Substitutions in a minibinder against a CXXC motif protein

The target was a CXXC motif protein from Streptophyta.

Target sequence: MVNFMLMISAELENLTNLQPQGGVDDPNFPYFFKLKCGRCGEVSQKETCVSLNDTVPLPAGRGTTHLVQKCKFCASVSTVTMIPGKGKPLTQETTESGKFSPLMLFDCRGYEPIDFVFGTGWKVESLEGTKFENVDLSSGDFSEYDEKGECPVMISNLRATFDVVK

Starting binder sequence: MTDYQFLARIAQGMQELRAKYARLQAEIANPAGRTYEELMAELEQTGVQYLKNLYKFNKVLRRVLAQ

Predicted complex (target, then binder):
Amino acid sequence: MVNFMLMISAELENLTNLQPQGGVDDPNFPYFFKLKCGRCGEVSQKETCVSLNDTVPLPAGRGTTHLVQKCKFCASVSTVTMIPGKGKPLTQETTESGKFSPLMLFDCRGYEPIDFVFGTGWKVESLEGTKFENVDLSSGDFSEYDEKGECPVMISNLRATFDVVK
Amino acid sequence: MTDYQFLARIAQGMQELRAKYARLQAEIANPAGRTYEELMAELEQTGVQYLKNLYKFNKVLRRVLAQ
């Protein structure tokens, strides 16, 4: 059993609390990433998508998981199970110190997740309290003018890692 | 928004802040109900916001010019 914490970082300029639209445990937020087979090292060609709301039965019929996938090269059957309750919004304070913030914990059996993709479905707020909804980070940045704060706001230098945790 | 749209909006914000700054200076010279301390605080804040806009304008401009 290997748990991976998805850790994110960005440069937040006059912004704070970057998180999924529905919060850190947003049941509909889609997580996109690739899988590396733990046995043979083969990396999936296309991105895998999981969300808290999308469950499937475990092999052998006991309980549920979020992904069941068989490696095309070594036939190992692997699962990815999301564990909510461990993430927090990425704050400006965290990014100013150069640190990463936890977003979602994954219990990965047989696979290693890699290459998280920043897509749509985010929210963020300005230091003046303006809320930016349904933010799209797929281009790697976000730029808007905060009318309330009379200043520009930006997200740039998006980074993500999957860190092993116990 | 596109980088061009963003630069244009920031430039507009800077123009608005310059106009606000001039209005505050005129009110300091000819008070109309707000204290000197209140007006000076708002003047200083307006200057800070102008510098925030200028900094970002230059940062975005450098990004555009590097393409």
């Amino acid at each position: 059993m290997v748990n991976f914490m998805l850790m994110i970082s960005a440069e937040l300029e006059n912004l704070t609390n970057l998180q999924p639209q529905g919060g850190v445990d947003d049941p509909n937020f889609p997580y996109f990433f690739k899988l590396k087979c733990g046995r043979c090292g083969e990396v999936s060609q296309k991105e895998t998508c999981v969300s808290l709301n999308d469950t499937v039965p475990l092999p052998a019929g006991r309980g549920t998981t979020h992904l069941v996938q068989k490696c095309k090269f070594c036939a190992s059957v692997s699962t990815v199970t999301m564990i909510p309750g461990k993430g927090k919004p990425l704050t400006q304070e965290t990014t100013e110190s150069g640190k990463f913030s936890p977003l979602m914990l994954f219990d990965c059996r047989g696979y290693e997740p890699i290459d998280f993709v920043f897509g749509t479905g985010w929210k963020v707020e300005s230091l003046e309290g303006t809320k930016f909804e349904n933010v799209d980070l797929s281009s790697g940045d976000f730029s808007e003018y905060d009318e309330k704060g009379e200043c520009p706001v930006m997200i740039s230098n998006l980074r993500a890692t999957f860190d092993v945790v116990k | 928004m596109t980088d061009y749209q963003f630069l244009a909006r920031i430039a507009q914000g800077m123009q608005e802040l310059r106009a606000k700054y001039a209005r505050l200076q005129a009110e300091i010279a000819n008070p109309a109900g707000r204290t000197y301390e209140e007006l000076m605080a708002e003047l200083e804040q307006t200057g800070v916001q102008y510098l925030k806009n200028l900094y970002k304008f230059n940062k975005v401009l450098r990004r555009v010019l590097a393409q």

All structures and outcomes here were computed rather than measured, and real binding may differ.

1. The substitution p.Gln49Asn shortened a helix 2 side chain that hydrogen-bonded to the backbone of target Gly149. As a result, the binder gained a great deal of predicted affinity. Asn49 kept the bond, while binder Asn53 and Lys56 picked up packing against target Pro152 and Met154, respectively. The shorter amide may have let the helix sit closer. This variant became the template.

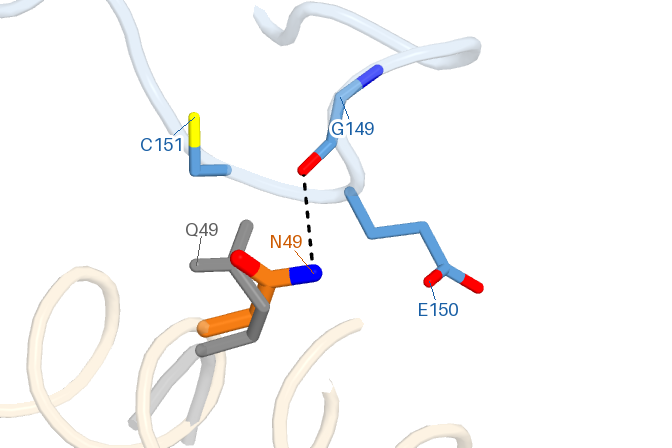
Binder p.Gln49Asn, with the old side chain gray, the new one orange, and target Gly149, Glu150 and Cys151 blue. Dashes in these pictures mark polar contacts in a single prediction; the text follows the consensus of the predictions, so the two can differ.

2. In helix 1, p.Lys20Arg replaced a lysine salt-bridged to target Glu150. The variant was predicted to lose affinity and was set aside. Arginine formed the same bridge, so the contacts did not explain the loss.

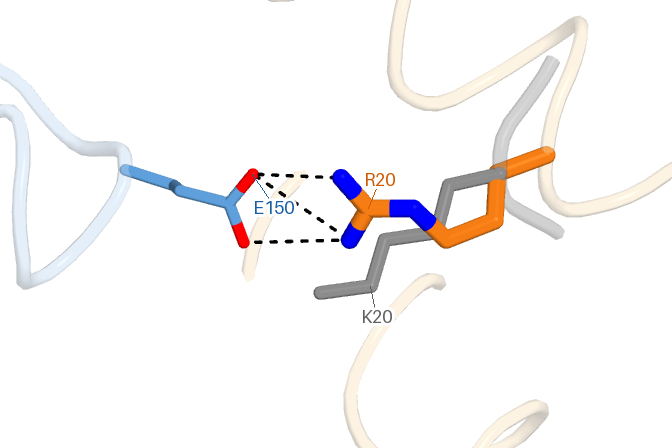
Binder p.Lys20Arg beside target Glu150.

3. This variant combined p.Arg9Trp and p.Asn53Trp. Arg9, in helix 1, had rested on target Tyr145 and paired with Glu147; Asn53 had hydrogen-bonded to target Tyr145 and the Glu150 backbone while packing against Tyr145 and Pro152. Predicted affinity fell sharply. The binder could not be placed reliably, and the pair alone could not show which tryptophan was responsible.

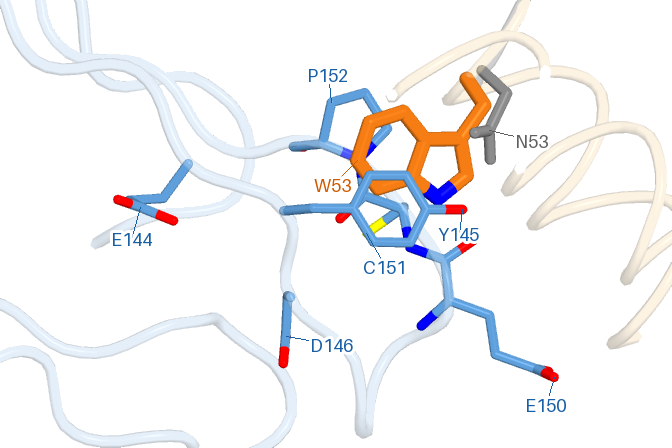
Binder p.Asn53Trp, laid onto the template's pose, near target Tyr145, Glu150 and Pro152.

4. Next, p.Met1Gln changed a loop residue lying against target Glu144, and p.Lys56Val changed a helix 2 lysine that bridged to target Glu13 and packed against it, Pro152 and Met154. With both, the modelled hold loosened greatly. No dependable pose emerged to explain why, and neither substitution could be blamed individually.

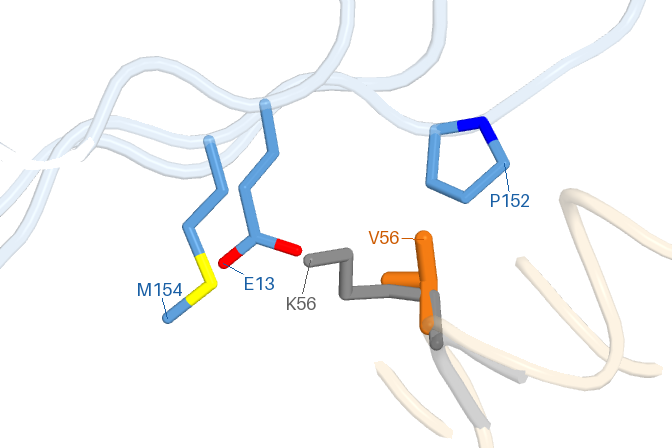
Binder p.Lys56Val, laid onto the template's pose, near target Glu13, Pro152 and Met154.

5. In helix 1, p.Phe6His exchanged a ring seated on target Ser143, Glu144 and Pro152. Given histidine, the binder was expected to bind worse. His6 still met Ser143 and hydrogen-bonded to the Glu144 backbone, but both it and binder Asn53 lost their packing with Pro152. The polar bond probably did not repay the lost nonpolar contact.

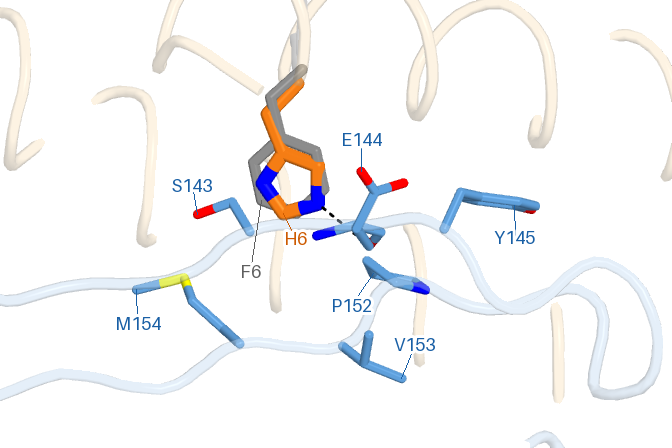
Binder p.Phe6His with target Ser143, Glu144 and Pro152.

6. The substitution p.Leu17Phe enlarged a helix 1 residue that leaned on target Glu150. Recognition was predicted to deteriorate severely. Phe17 only grazed Glu150, and the binder lost the links from Lys20, Asn49 and Lys52 to target Glu150, Gly149 and Cys151, respectively. Despite new contacts at target Glu144 and Met154, the ring seemed too bulky for this part of the interface.

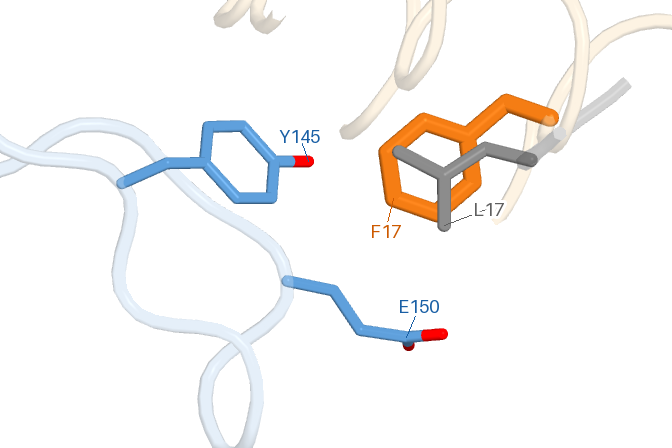
Binder p.Leu17Phe beside target Tyr145 and Glu150.

7. Here p.Arg9Trp was made alone, removing the arginine that engaged target Tyr145 and Glu147. Much of the predicted affinity was lost as a result. The pose was uncertain, but this substitution was evidently damaging even with binder Asn53 intact, perhaps because tryptophan could not pair with the glutamate.

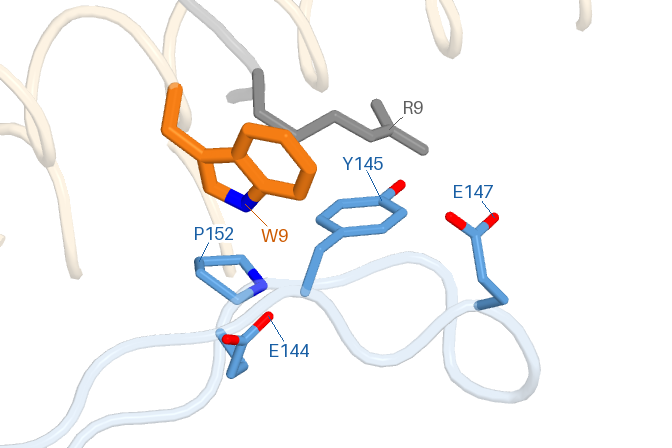
Binder p.Arg9Trp with target Glu144, Tyr145, Glu147 and Pro152.

8. With p.Arg9Gln, the same partner of target Tyr145 and Glu147 became a smaller, neutral amide. This variant was computed to lose affinity heavily, again without a trustworthy pose. Since both replacements fared badly, bulk alone was an unlikely cause; arginine's charge and reach probably mattered.

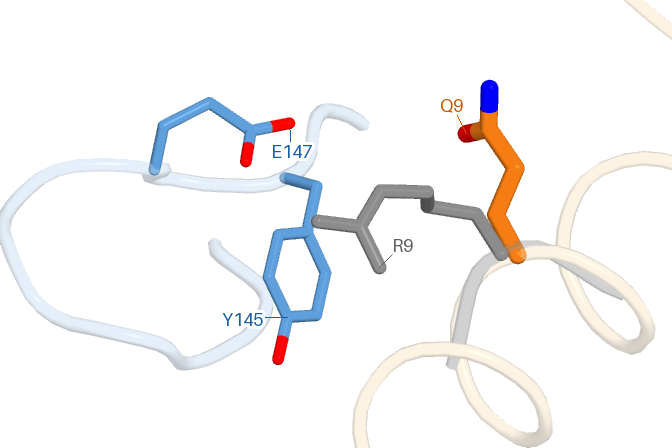
Binder p.Arg9Gln, laid onto the template's pose, near target Tyr145 and Glu147.

9. The substitution p.Asn53Val removed the amide bonded to target Tyr145 and the Glu150 backbone. Predicted affinity went down. Val53 lay against target Cys151 and Pro152 without either hydrogen bond, and binder Asn49 let go of target Gly149. Nonpolar packing apparently could not replace those polar links.

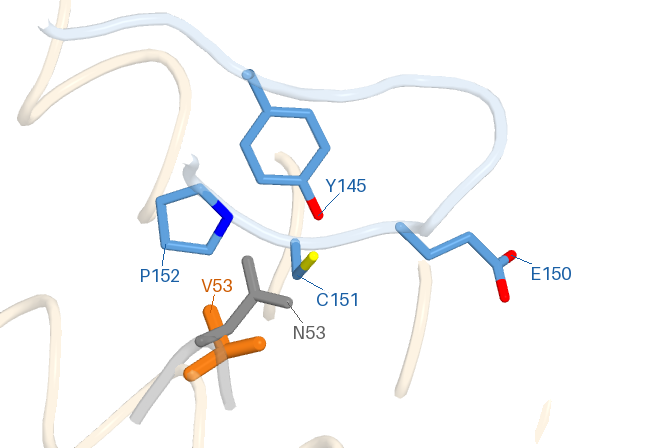
Binder p.Asn53Val among target Tyr145, Glu150, Cys151 and Pro152.

10. In helix 2, p.Lys59Leu replaced a lysine salt-bridged to target Glu13. With leucine, the modelled hold was essentially unchanged, and the template kept Lys59. Leu59 found no lasting partner, suggesting that the bridge contributed little.

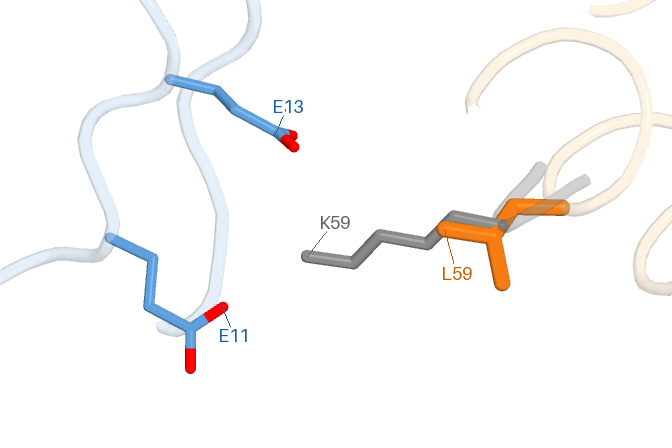
Binder p.Lys59Leu with target Glu11 and Glu13.

11. Two helix 2 substitutions came together: p.Lys52Ile, where lysine had packed against target Cys151, and p.Leu54Glu, where leucine had made no persistent target contact. Given both, the binder was expected to bind better, and this became the template. Ile52 only brushed target Asn14 and Cys151, and Glu54 stayed off the target. Binder Val60 replaced Lys56 against target Met154, while binder Asn53 slipped off Pro152. These shifts did not clearly explain the gain, and neither substitution could be credited alone.

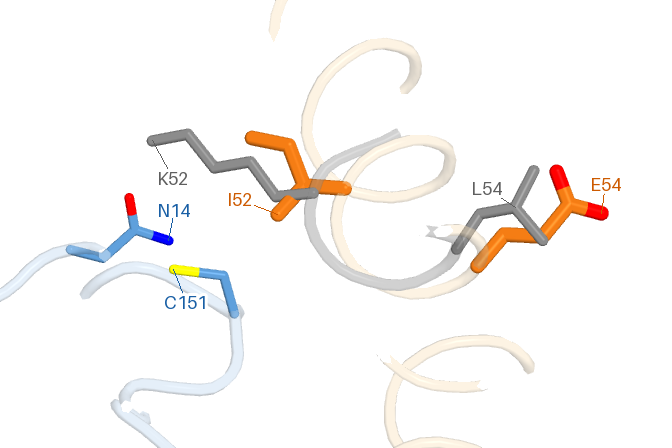
Binder p.Lys52Ile and p.Leu54Glu with target Asn14 and Cys151.

12. The substitution p.Lys56Leu replaced a lysine that lay across target Glu13 and Pro152, salt-bridging the former and hydrogen-bonding to the latter's backbone. Recognition was predicted to improve, and leucine joined the template. Leu56 kept the packing without the polar bonds. Binder Asn53 regained target Pro152, and binder Lys59 took over from Phe6 and Val60 at target Met154. A nonpolar side chain may have covered this patch without the cost of partly burying a charge.

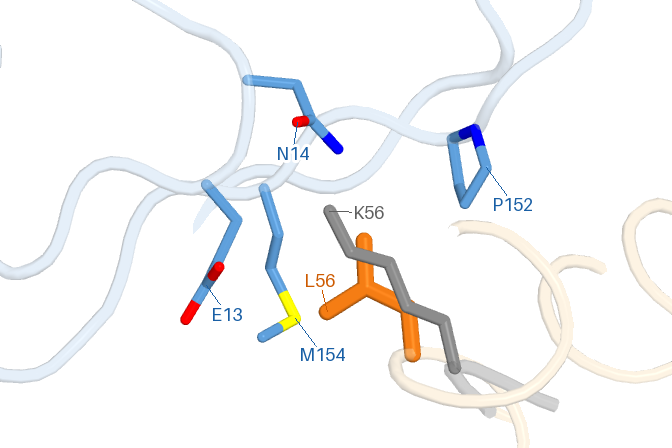
Binder p.Lys56Leu with target Glu13, Asn14, Pro152 and Met154.

13. Next door, p.Tyr55Arg replaced a tyrosine that only skimmed target Glu13. Predicted affinity was neither appreciably gained nor lost, and Tyr55 stayed. Arg55 did form a salt bridge with Glu13, but competition from water may have left it worth little.

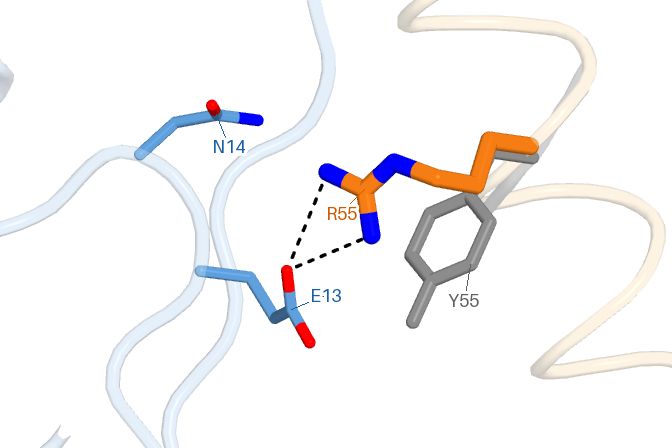
Binder p.Tyr55Arg beside target Glu13 and Asn14.

14. In helix 1, p.Ile10Phe changed a residue resting on target Pro152. The variant was predicted to lose much of its affinity. Phe10 lay against target Glu144 and Tyr145 instead, binder Phe6 left Pro152, and binder Met1 lost target Ser143 and Glu144. The larger ring probably displaced its neighbours.

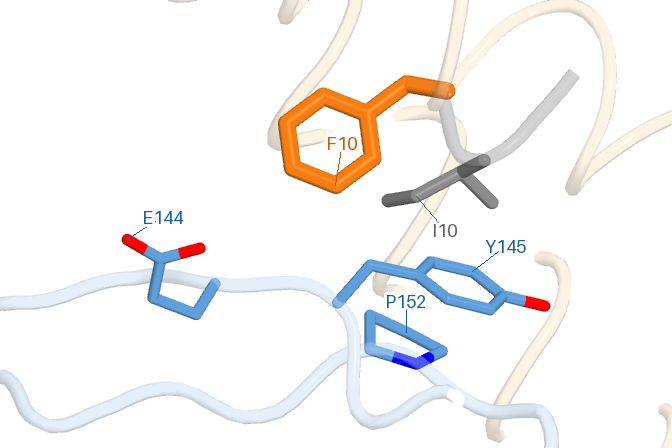
Binder p.Ile10Phe with target Glu144, Tyr145 and Pro152.

15. The pair p.Asn49Thr and p.Leu56Asn altered the amide bonded to target Gly149 and the leucine covering target Glu13 and Pro152. With these, the computed hold loosened. Thr49 touched target Glu150 but lacked the Gly149 bond, while Asn56 met target Pro152 and Met154. Either the missing bond or the added polarity at position 56 could have been responsible.

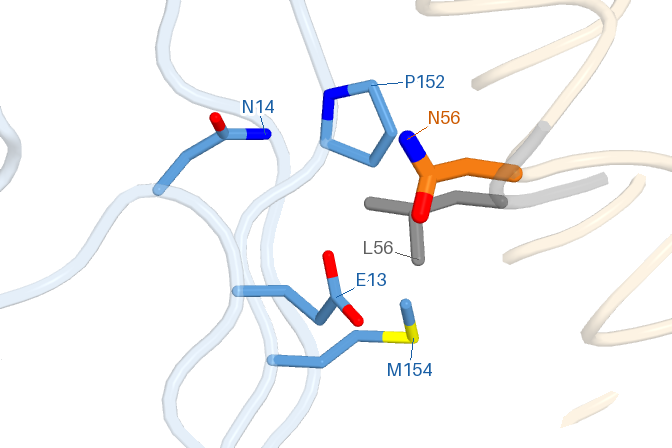
Binder p.Leu56Asn with target Glu13, Asn14, Pro152 and Met154.

16. The substitution p.Leu56Val trimmed the side chain over target Glu13 and Pro152. Given valine, the binder was expected to bind much as before, so Leu56 stayed. Val56 kept only Pro152, but binder Ile10 and Val60 reached target Tyr145 and Met154, respectively, and binder Arg63 bridged to target Asp141, possibly compensating. The loss in variant 4 therefore may have reflected p.Met1Gln or that earlier template.

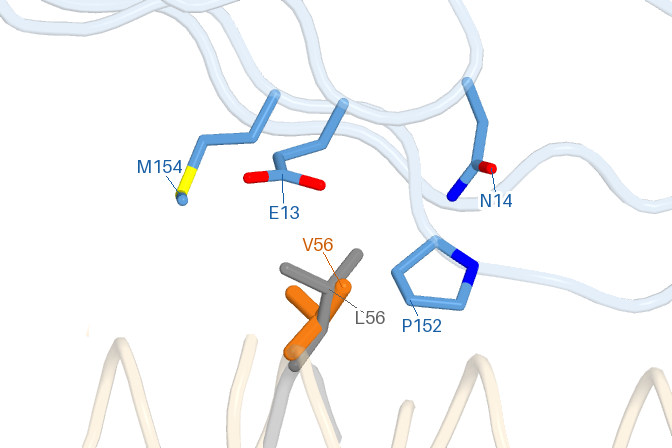
Binder p.Leu56Val with target Glu13, Pro152 and Met154.

17. With p.Asn53Leu, a similarly sized hydrocarbon replaced the amide bonded to target Tyr145 and the Glu150 backbone. Modelled recognition deteriorated greatly. Like valine here, leucine settled against target Cys151 and Pro152, and the bond from binder Asn49 to target Gly149 disappeared; binder Leu17 also left Glu150. This strengthened the inference that position 53 needed hydrogen bonding.

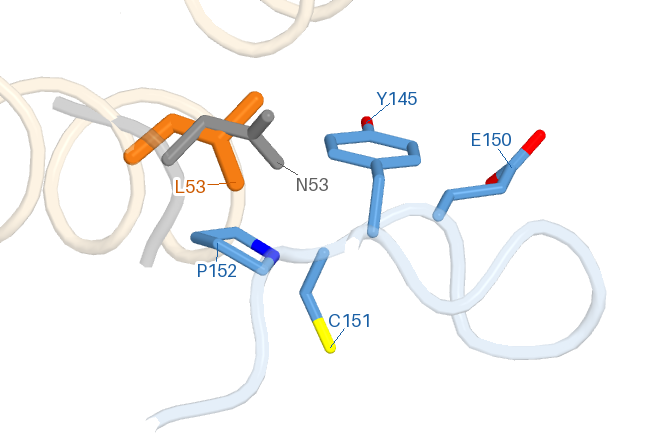
Binder p.Asn53Leu among target Tyr145, Glu150, Cys151 and Pro152.

18. Near the end of helix 2, p.Ala66Gln changed a residue with no regular target partner. No real gain or loss of predicted affinity resulted, and Ala66 was kept. Gln66 likewise stayed clear of the target, which probably explained the indifference.

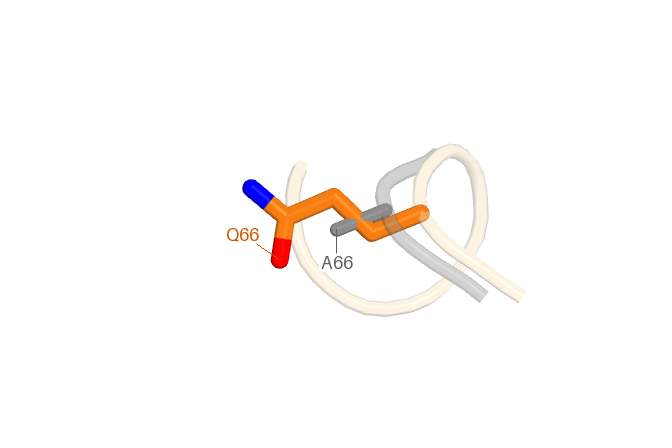
Binder p.Ala66Gln, with no target residue near enough to draw.

19. This variant joined p.Gln5Glu, at a helix 1 position without sustained target contact, to p.Leu56Val, over target Glu13 and Pro152. It was predicted to keep roughly the template's affinity and was not adopted. Glu5 remained unengaged, Val56 retained Pro152, binder Phe6 and Val60 reached target Met154, and the binder's Met1 backbone gained a hydrogen bond to target Ser143. Valine again appeared adequate.

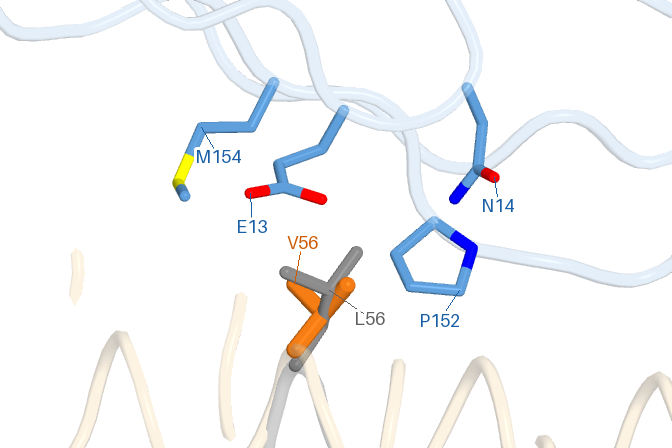
Binder p.Leu56Val with target Glu13, Asn14, Pro152 and Met154.

The best design was variant 12, carrying p.Gln49Asn, p.Lys52Ile, p.Leu54Glu and p.Lys56Leu. Its interface was confidently modelled, and it was predicted to bind far better than the starting binder.

Final binder sequence: MTDYQFLARIAQGMQELRAKYARLQAEIANPAGRTYEELMAELEQTGVNYLINEYLFNKVLRRVLAQ

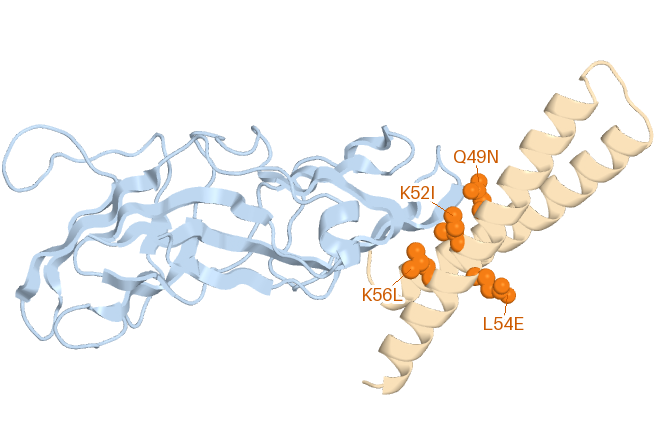
The final complex, with the target pale blue, the binder pale orange, and side chains differing from the start as orange spheres.

Overall, the predictions favored a close fit to the target from Ser143 to Met154. On binder helix 1, that meant nonpolar Phe6 and Ile10 over target Pro152, the long, positive Arg9 at target Tyr145 and Glu147, and Leu17 and Lys20 at target Glu150. On helix 2, they favored short amides, with Asn49 bonding to the target's Gly149 backbone and Asn53 to its Tyr145 and Glu150 backbone, together with leucine or valine at position 56. Salt bridges to target Glu13 appeared dispensable. The changes to avoid in the binder were aromatic bulk at positions 10 and 17, histidine at 6, arginine at 20, loss of the charge at 9, and nonpolar side chains at 53.